The chemical problem at this site was one of mixed character. A phenylalanine and a methionine lay among glutamines, acids and arginines, so a partner had to cover greasy surface while accommodating the polar groups around it. The target was the Mu-like prophage protein gp16 from Pseudomonadota, possibly just one domain of it.

Its sequence was: MQQARRSTDSSNTPVNRRALLGLAHMAAKQLRWDDDQRRSIQKTKTGKESLKDMSDNELLDWCWHLKRLGAEIGIPHPPRRGAKSWDRPTTRQLGEIEQLAFQFGWMDGLDDERLNTFIERTTKVESVRFLMRWQATDVISGLRRWRKQIDEKQPEPENA

The starting design was a 63-residue minibinder: KIKKKLYKFAKTSAKRVEKAMRILFRYLYYAGENSPAYRFIYRLVRPLAIYRKILKKIIKILK

Computed backbone of the complex, before any changes:
């Protein structure tokens, strides 16, 4: 279902800040964060201890971050393209995933459908583009374990 | 005609690149991450992967 068909709004947002604040608190509660945990994690990730100090864009990006961590919230706006508030995989992590994909014989690298299948199974997101930094760590570790299992059980396929 | 020659060239080149990539993937696999050669092999694979994608796009357009 397409959204964001409201591009006629002149402000950078018909962002309902009050709703987003409520969703952020609800999401933190769903993740079982107490107030001290929430503030600590927020400061570490965003540099801001209070949701009130976040800009509208930061708050939206924070809500999407919490949803990716497992919160069940209905965010009324799409994720921003190129959002900086997520902990995206580092260039080093992306390189490691690409190298591992190549070692499996996956010629499309970061875009390979077999990598997407592994990512979806491991992290519940669709592809590399949607990974968080901590999920990229899980993907790297999982791919390395799978490679090691193949080494221990059978020879490399001839048709790779 | 030029288009037919370009299509055949792209198709042949893509096959050669894929063969080279399969060979380099095996070296990348067996070299291990701590090997001095590993970084060099990856540096060779990456531009080949990009070139392969370009060739595949050309083949699709000219098909």
């Amino acid at each position: 279902m397409q959204q964001a068909r409201r591009s006629t709004d002149s402000s950078n947002t018909p962002v309902n800040r009050r709703a987003l604040l409520g969703l952020a608190h609800m999401a933190a509660k769903q993740l079982r964060w107490d107030d001290d945990q929430r503030r600590s994690i927020q400061k570490t990730k965003t540099g801001k201890e209070s949701l009130k100090d976040m800009s509208d864009n930061e708050l939206l990006d924070w809500c999407w971050h919490l949803k990716r961590l497992g919160a069940e919230i209905g965010i009324p706006h799409p994720p921003r393209r190129g959002a900086k508030s997520w902990d995206r995989p580092t260039t080093r992590q992306l390189g490691e995933i690409e190298q591992l994909a190549f070692q499996f014989g996956w010629m499309d690298g970061l875009d390979d459908e077999r990598l997407n299948t592994f990512i979806e199974r491991t992290t519940k997101v669709e592809s590399v583009r949607f990974l968080m930094r901590w999920q990229a760590t899980d993907v790297i570790s999982g791919l390395r374990r799978w490679r090691k299992q193949i080494d221990e059980k059978q020879p490399e396929p001839e048709n790779a | 005609k030029i288009k037919k020659k370009l299509y055949k060239f792209a198709k042949t080149s893509a096959k050669r690149v894929e063969k080279a990539m399969r060979i380099l993937f095996r070296y990348l696999y067996y070299a291990g991450e701590n090997s001095p050669a590993y970084r060099f092999i990856y540096r060779l694979v990456r531009p080949l992967a990009i070139y392969r994608k370009i060739l595949k796009k050309i083949i699709k357009i000219l098909k």

All the structures here were computed, and every verdict on binding was a prediction from a modeled interface, never a measurement.

The binder presented two helices. On the first, Glu18, Met21, Arg22 and Phe25 gathered around the target's Met107. On the second, Tyr42, Val45 and Ala49 lay against the target's Phe102, while Arg46, Arg52 and Lys53 paired with its Glu98, Asp108 and Asp111. Each mutant was compared with the parent sequence, meaning the best design up to that point.

With tryptophan in place of Phe25 and tyrosine in place of Arg26, predicted binding was far weaker than for the parent sequence. Phe25 had rested on the target's Phe102, Gly105 and Met107, whereas Arg26 had only grazed the target. The mutant could not be placed reliably. Perhaps the larger indole did not fit, but the two mutations were never separated.

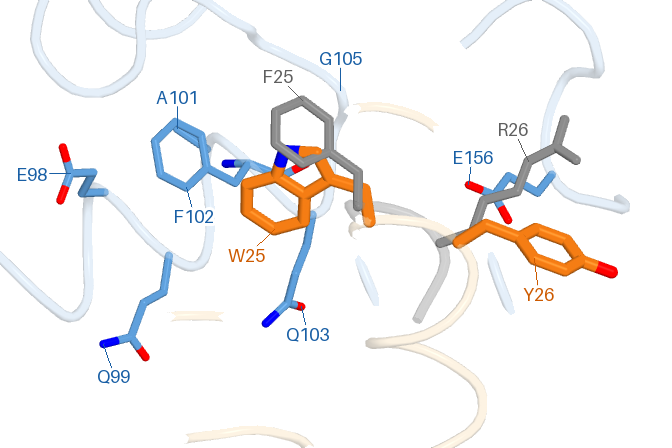
Tryptophan at 25 and tyrosine at 26, laid onto the parent's pose near the target's Phe102 and Gly105, with old side chains gray, new ones orange and target residues blue. These views use one predicted model apiece and draw its polar contacts as dashes; only those that persist from model to model count as bonds in the text.

With proline in place of Arg52, the target was predicted to be engaged far worse. The arginine had covered the target's Met107 and formed a salt bridge with Asp108, and no dependable pose remained. Proline offers neither reach nor charge, and it probably disturbed the second helix too.

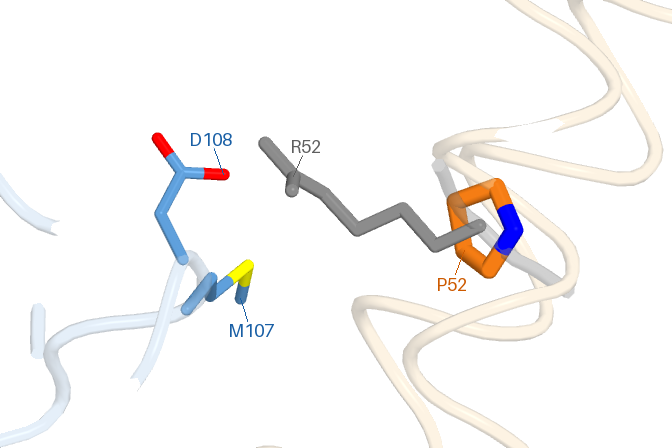
Proline in place of Arg52, laid onto the parent's pose beside the target's Met107 and Asp108.

Carrying alanine in place of Glu33 and arginine in place of Ala49, the binder formed a far weaker predicted interaction. Glu33, in the loop between the helices, had paired with the target's Arg144, and Ala49 had touched Phe102. The complex was left uncertain; a lost salt bridge, crowding at 49, or both could have been responsible.

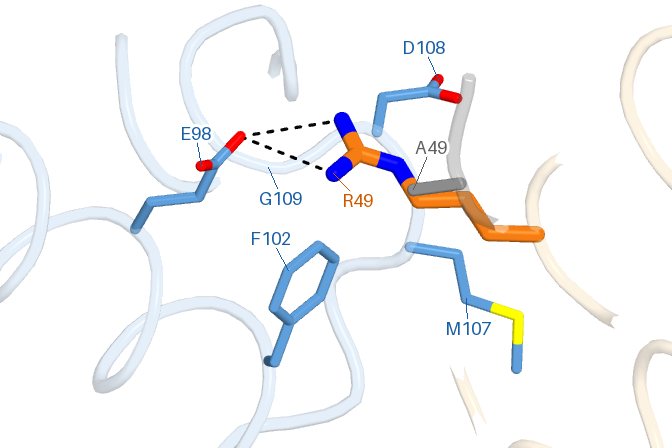
Arginine in place of Ala49, near the target's Phe102, Met107 and Asp108.

As for alanine in place of Leu6 and methionine in place of Leu28, the binder ended up with better predicted binding. Position 6 had no lasting contact either way, and Met28 gave up the leucine's contact with the target's Gln103. The neighboring Tyr29 shifted from Gln103 toward Glu156. These contacts did not explain the gain, but both mutations entered the parent sequence.

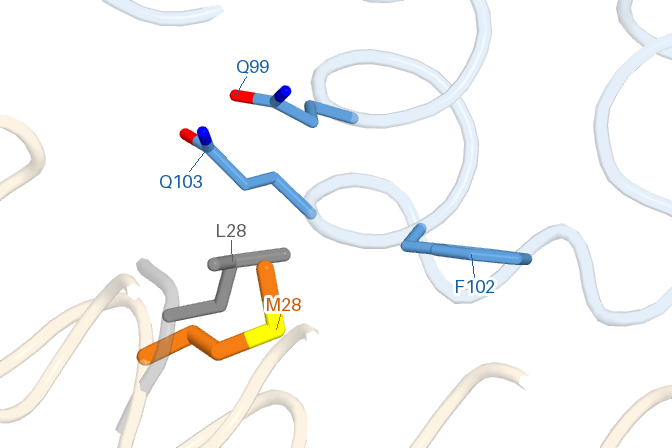
Methionine in place of Leu28, near the target's Gln99, Phe102 and Gln103.

For serine in place of Ala49, the predicted call was essentially no difference. Serine stayed against the target's Phe102 and added a hydrogen bond to the backbone of Met107, while the binder's Tyr29 left Glu156. The new bond may merely have repaid the cost of taking a hydroxyl out of water. Alanine was kept.

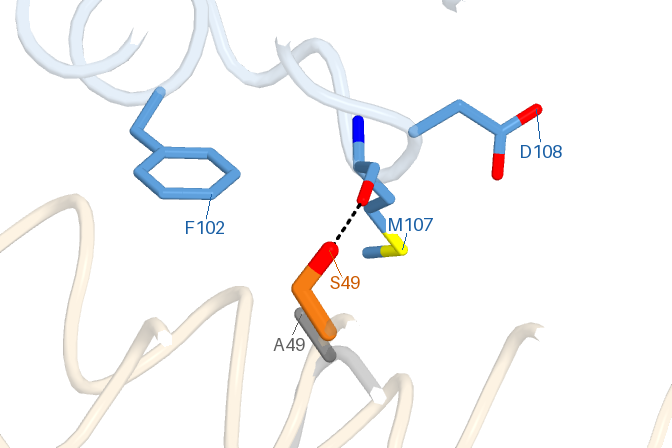
Serine in place of Ala49, with the target's Phe102, Met107 and Asp108.

Arginine in place of Tyr29, on the first helix, favored binding in the prediction. The tyrosine had hydrogen-bonded to the target's Asp151 and the backbone of Pro155, also touching Glu156 and Pro157. Arginine lay along Gln103 and Arg147 instead, despite the like charge. Possibly packing on those helical residues was worth more than holding the target's tail. Arg29 was carried forward.

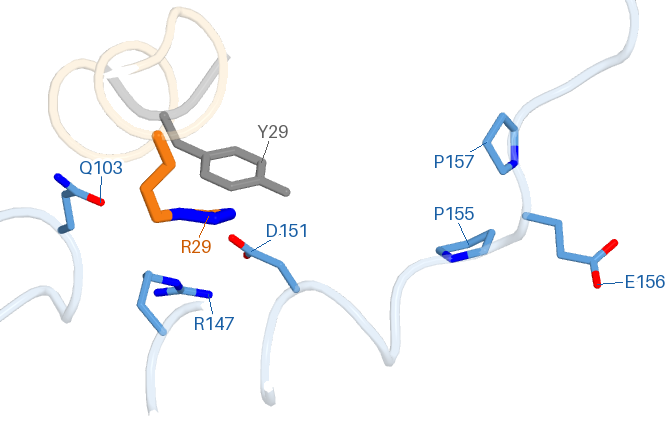
Arginine in place of Tyr29, among the target's Gln103, Arg147, Asp151 and Pro155.

With isoleucine in place of Phe25 and tryptophan in place of Glu33, predicted binding was weaker. Isoleucine kept the target's Phe102 and Met107 but missed Gly105, and the binder's Glu18 slipped off Met107. Tryptophan exchanged the Arg144 salt bridge for contact with Glu96, Gln99 and Leu100. That new surface apparently did not make up for the losses.

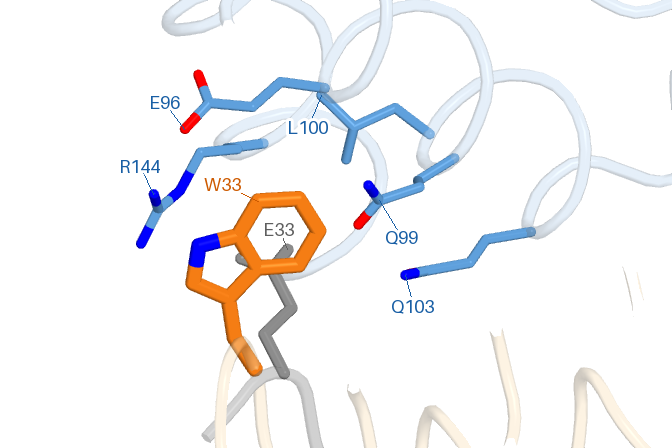
Tryptophan in place of Glu33, with the target's Glu96, Gln99, Leu100 and Arg144.

With glutamine in place of Glu18 and leucine in place of Arg29, the target was predicted to be engaged about as well as by the parent sequence, which stayed. Gln18 still touched the target's Met107, and Leu29 covered Gln103 and Arg147 as arginine had. This suggested that packing mattered more than charge at both positions.

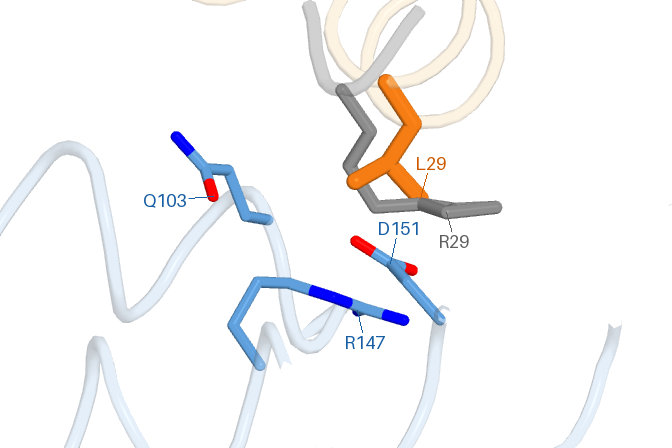
Leucine in place of Arg29, near the target's Gln103, Arg147 and Asp151.

Carrying leucine in place of Glu33 and glutamate in place of Arg46, the binder made a much weaker modeled interaction. Leu33 left the target's Arg144 for Glu96 and Gln99. Glu46 lost the pairing with Glu98, which it would be expected to repel. Two salt bridges thus vanished together, along with the hydrogen bonds from the binder's Tyr38 to Gln99 and Gln103.

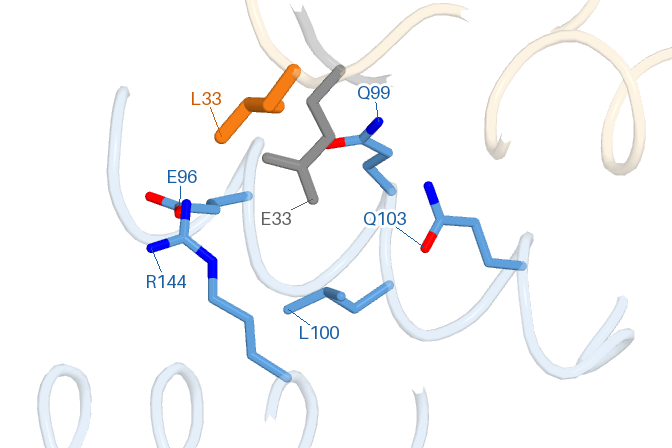
Leucine in place of Glu33, near the target's Glu96, Gln99 and Arg144.

As for leucine in place of Met21 and histidine in place of Met28, the binder was predicted to bind far worse. Leu21 still met the target's Met107, and His28 lay against Gln99 and Gln103, where methionine had only brushed Gln99. The binder's Glu33 now approached the like-charged Glu96, a possible penalty, though the contacts hardly accounted for so large a drop.

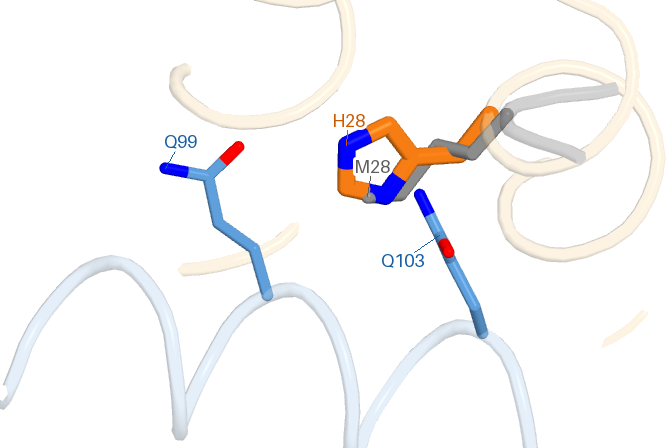
Histidine in place of Met28, beside the target's Gln99 and Gln103.

Phenylalanine in place of Tyr38 drew a prediction of little change. Without the hydroxyl, the hydrogen bonds to the target's Gln99 and Gln103 disappeared, but the ring lay against both, and the binder's Arg29 gained a salt bridge with Glu156. Either the hydroxyl contributed little or its loss was offset. Tyrosine stayed.

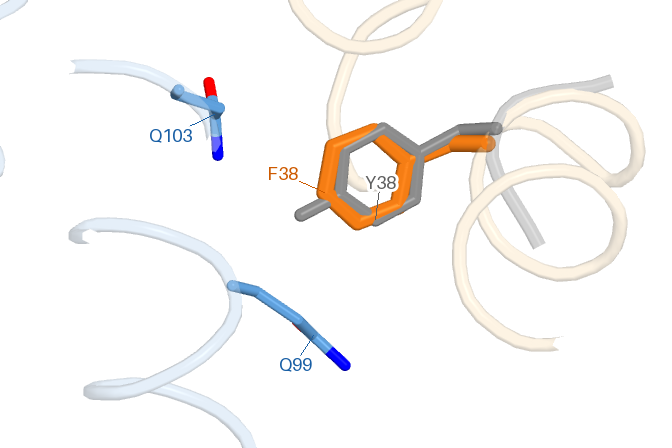
Phenylalanine in place of Tyr38, with the target's Gln99 and Gln103.

Leucine in place of Arg29, together with tyrosine in place of Ala49, strongly disfavored predicted binding. No trustworthy pose emerged. Leu29 had been tolerated alongside Gln18, so suspicion fell on position 49 and its contact with the target's Phe102. Serine had fitted there, whereas arginine and tyrosine each came with loss of the pose, suggesting limited room.

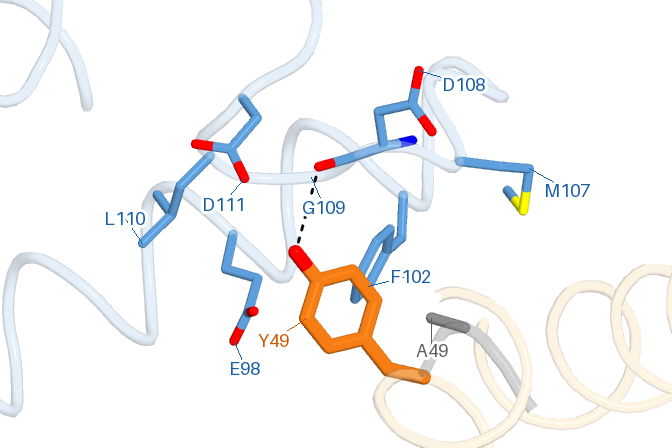
Tyrosine in place of Ala49, near the target's Phe102, Met107 and Asp108.

With leucine in place of Met21 and tyrosine in place of Phe25, computed binding was far weaker. Leu21 now scarcely reached the target's Met107, while Tyr25 kept the phenylalanine's contacts with Phe102, Gly105 and Met107. Both Leu21 mutants had fared badly, hinting that methionine's flexible reach mattered, although a hydroxyl in this greasy patch could also have been costly.

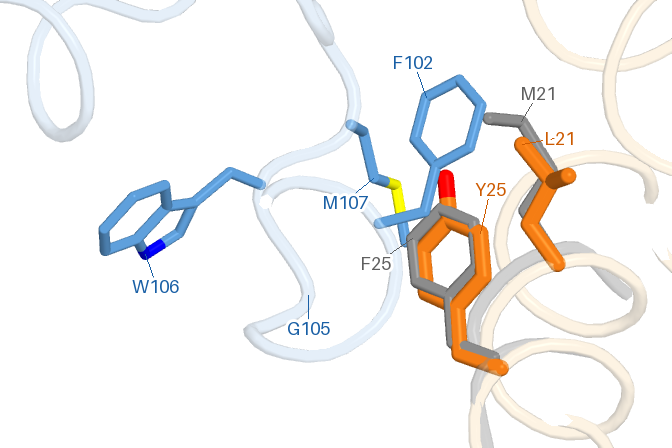
Tyrosine at 25 and leucine at 21, with the target's Phe102, Gly105, Trp106 and Met107.

With phenylalanine in place of Arg29 and lysine in place of Arg39, the target was predicted to be engaged better. Phe29 lay on the target's Arg147 and Ile150, and its backbone hydrogen-bonded to Arg147; Lys39 only skimmed Gln99. The binder's Met28 and Tyr38 settled against Gln103, though Tyr38 and Lys53 gave up some hydrogen bonds. A neutral ring plausibly suited Arg147 better than another positive charge. Both mutations joined the parent sequence.

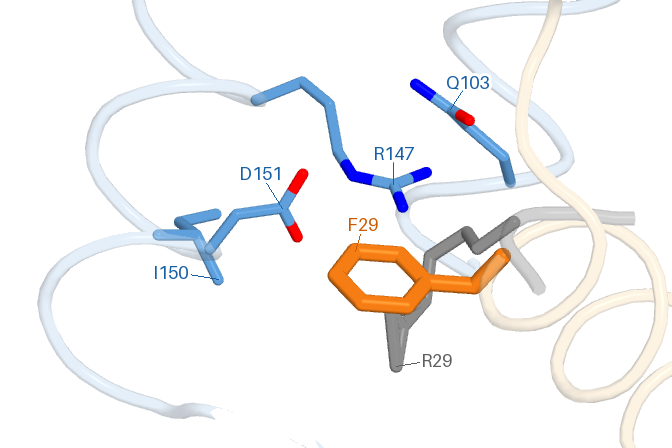
Phenylalanine in place of Arg29, near the target's Gln103, Arg147 and Ile150.

Carrying arginine in place of Phe29 and phenylalanine in place of Tyr38, the binder formed a weaker predicted interaction. Arg29 hydrogen-bonded to the backbone of the target's Gln103, but lost Ile150 and brought its charge near Arg147. Phe38 kept its packing without tyrosine's bond to the Gln99 backbone, and the binder's Met28 withdrew from both glutamines.

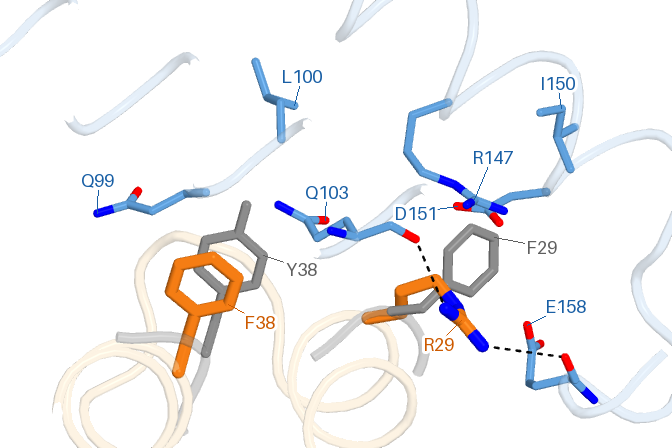
Arginine at 29 and phenylalanine at 38, with the target's Gln99, Gln103, Arg147 and Ile150.

As for lysine in place of Arg16 and arginine in place of Phe29, the binder was expected to bind worse. Position 16 had no persistent contact before or after. Arg29 again traded the target's Ile150 for Gln103 and sat near Arg147. Both returns to arginine had kept Lys39 and lost ground, pointing to Phe29 as the likely source of the earlier gain, though neither tested it alone.

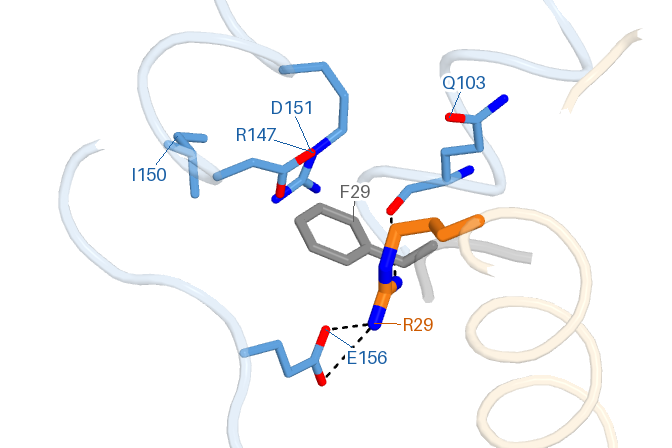
Arginine in place of Phe29, near the target's Gln103, Arg147 and Ile150.

The best design overall therefore carried Ala6, Met28, Phe29 and Lys39. Its modeled interface was confident, and its predicted binding far better than at the start.

Its sequence was: KIKKKAYKFAKTSAKRVEKAMRILFRYMFYAGENSPAYKFIYRLVRPLAIYRKILKKIIKILK

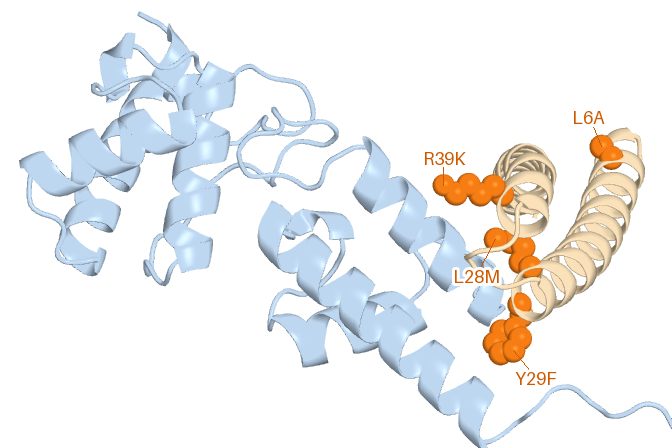
The final complex, with the target pale blue, the binder pale orange and side chains differing from the start as orange spheres.

So what did this target want? The predictions favored nonpolar cover for its Phe102 and Met107, supplied chiefly by the binder's Met21, Phe25, Tyr42 and Val45, with a small residue at 49. They favored phenylalanine at 29 against the target's Arg147 and Ile150, and an aromatic ring at 38 over Gln99 and Gln103, with methionine at 28 alongside. Around the rim, the preferred designs kept complementary charges: an acid at 33 for the target's Arg144, and bases at 46, 52 and 53 for Glu98, Asp108 and Asp111.

They disfavored proline at 52 and, with the caution that these came in paired mutations, bulk at 49, leucine at 21, histidine at 28, replacement of Phe25, removal of the acid at 33 and charge reversal at 46.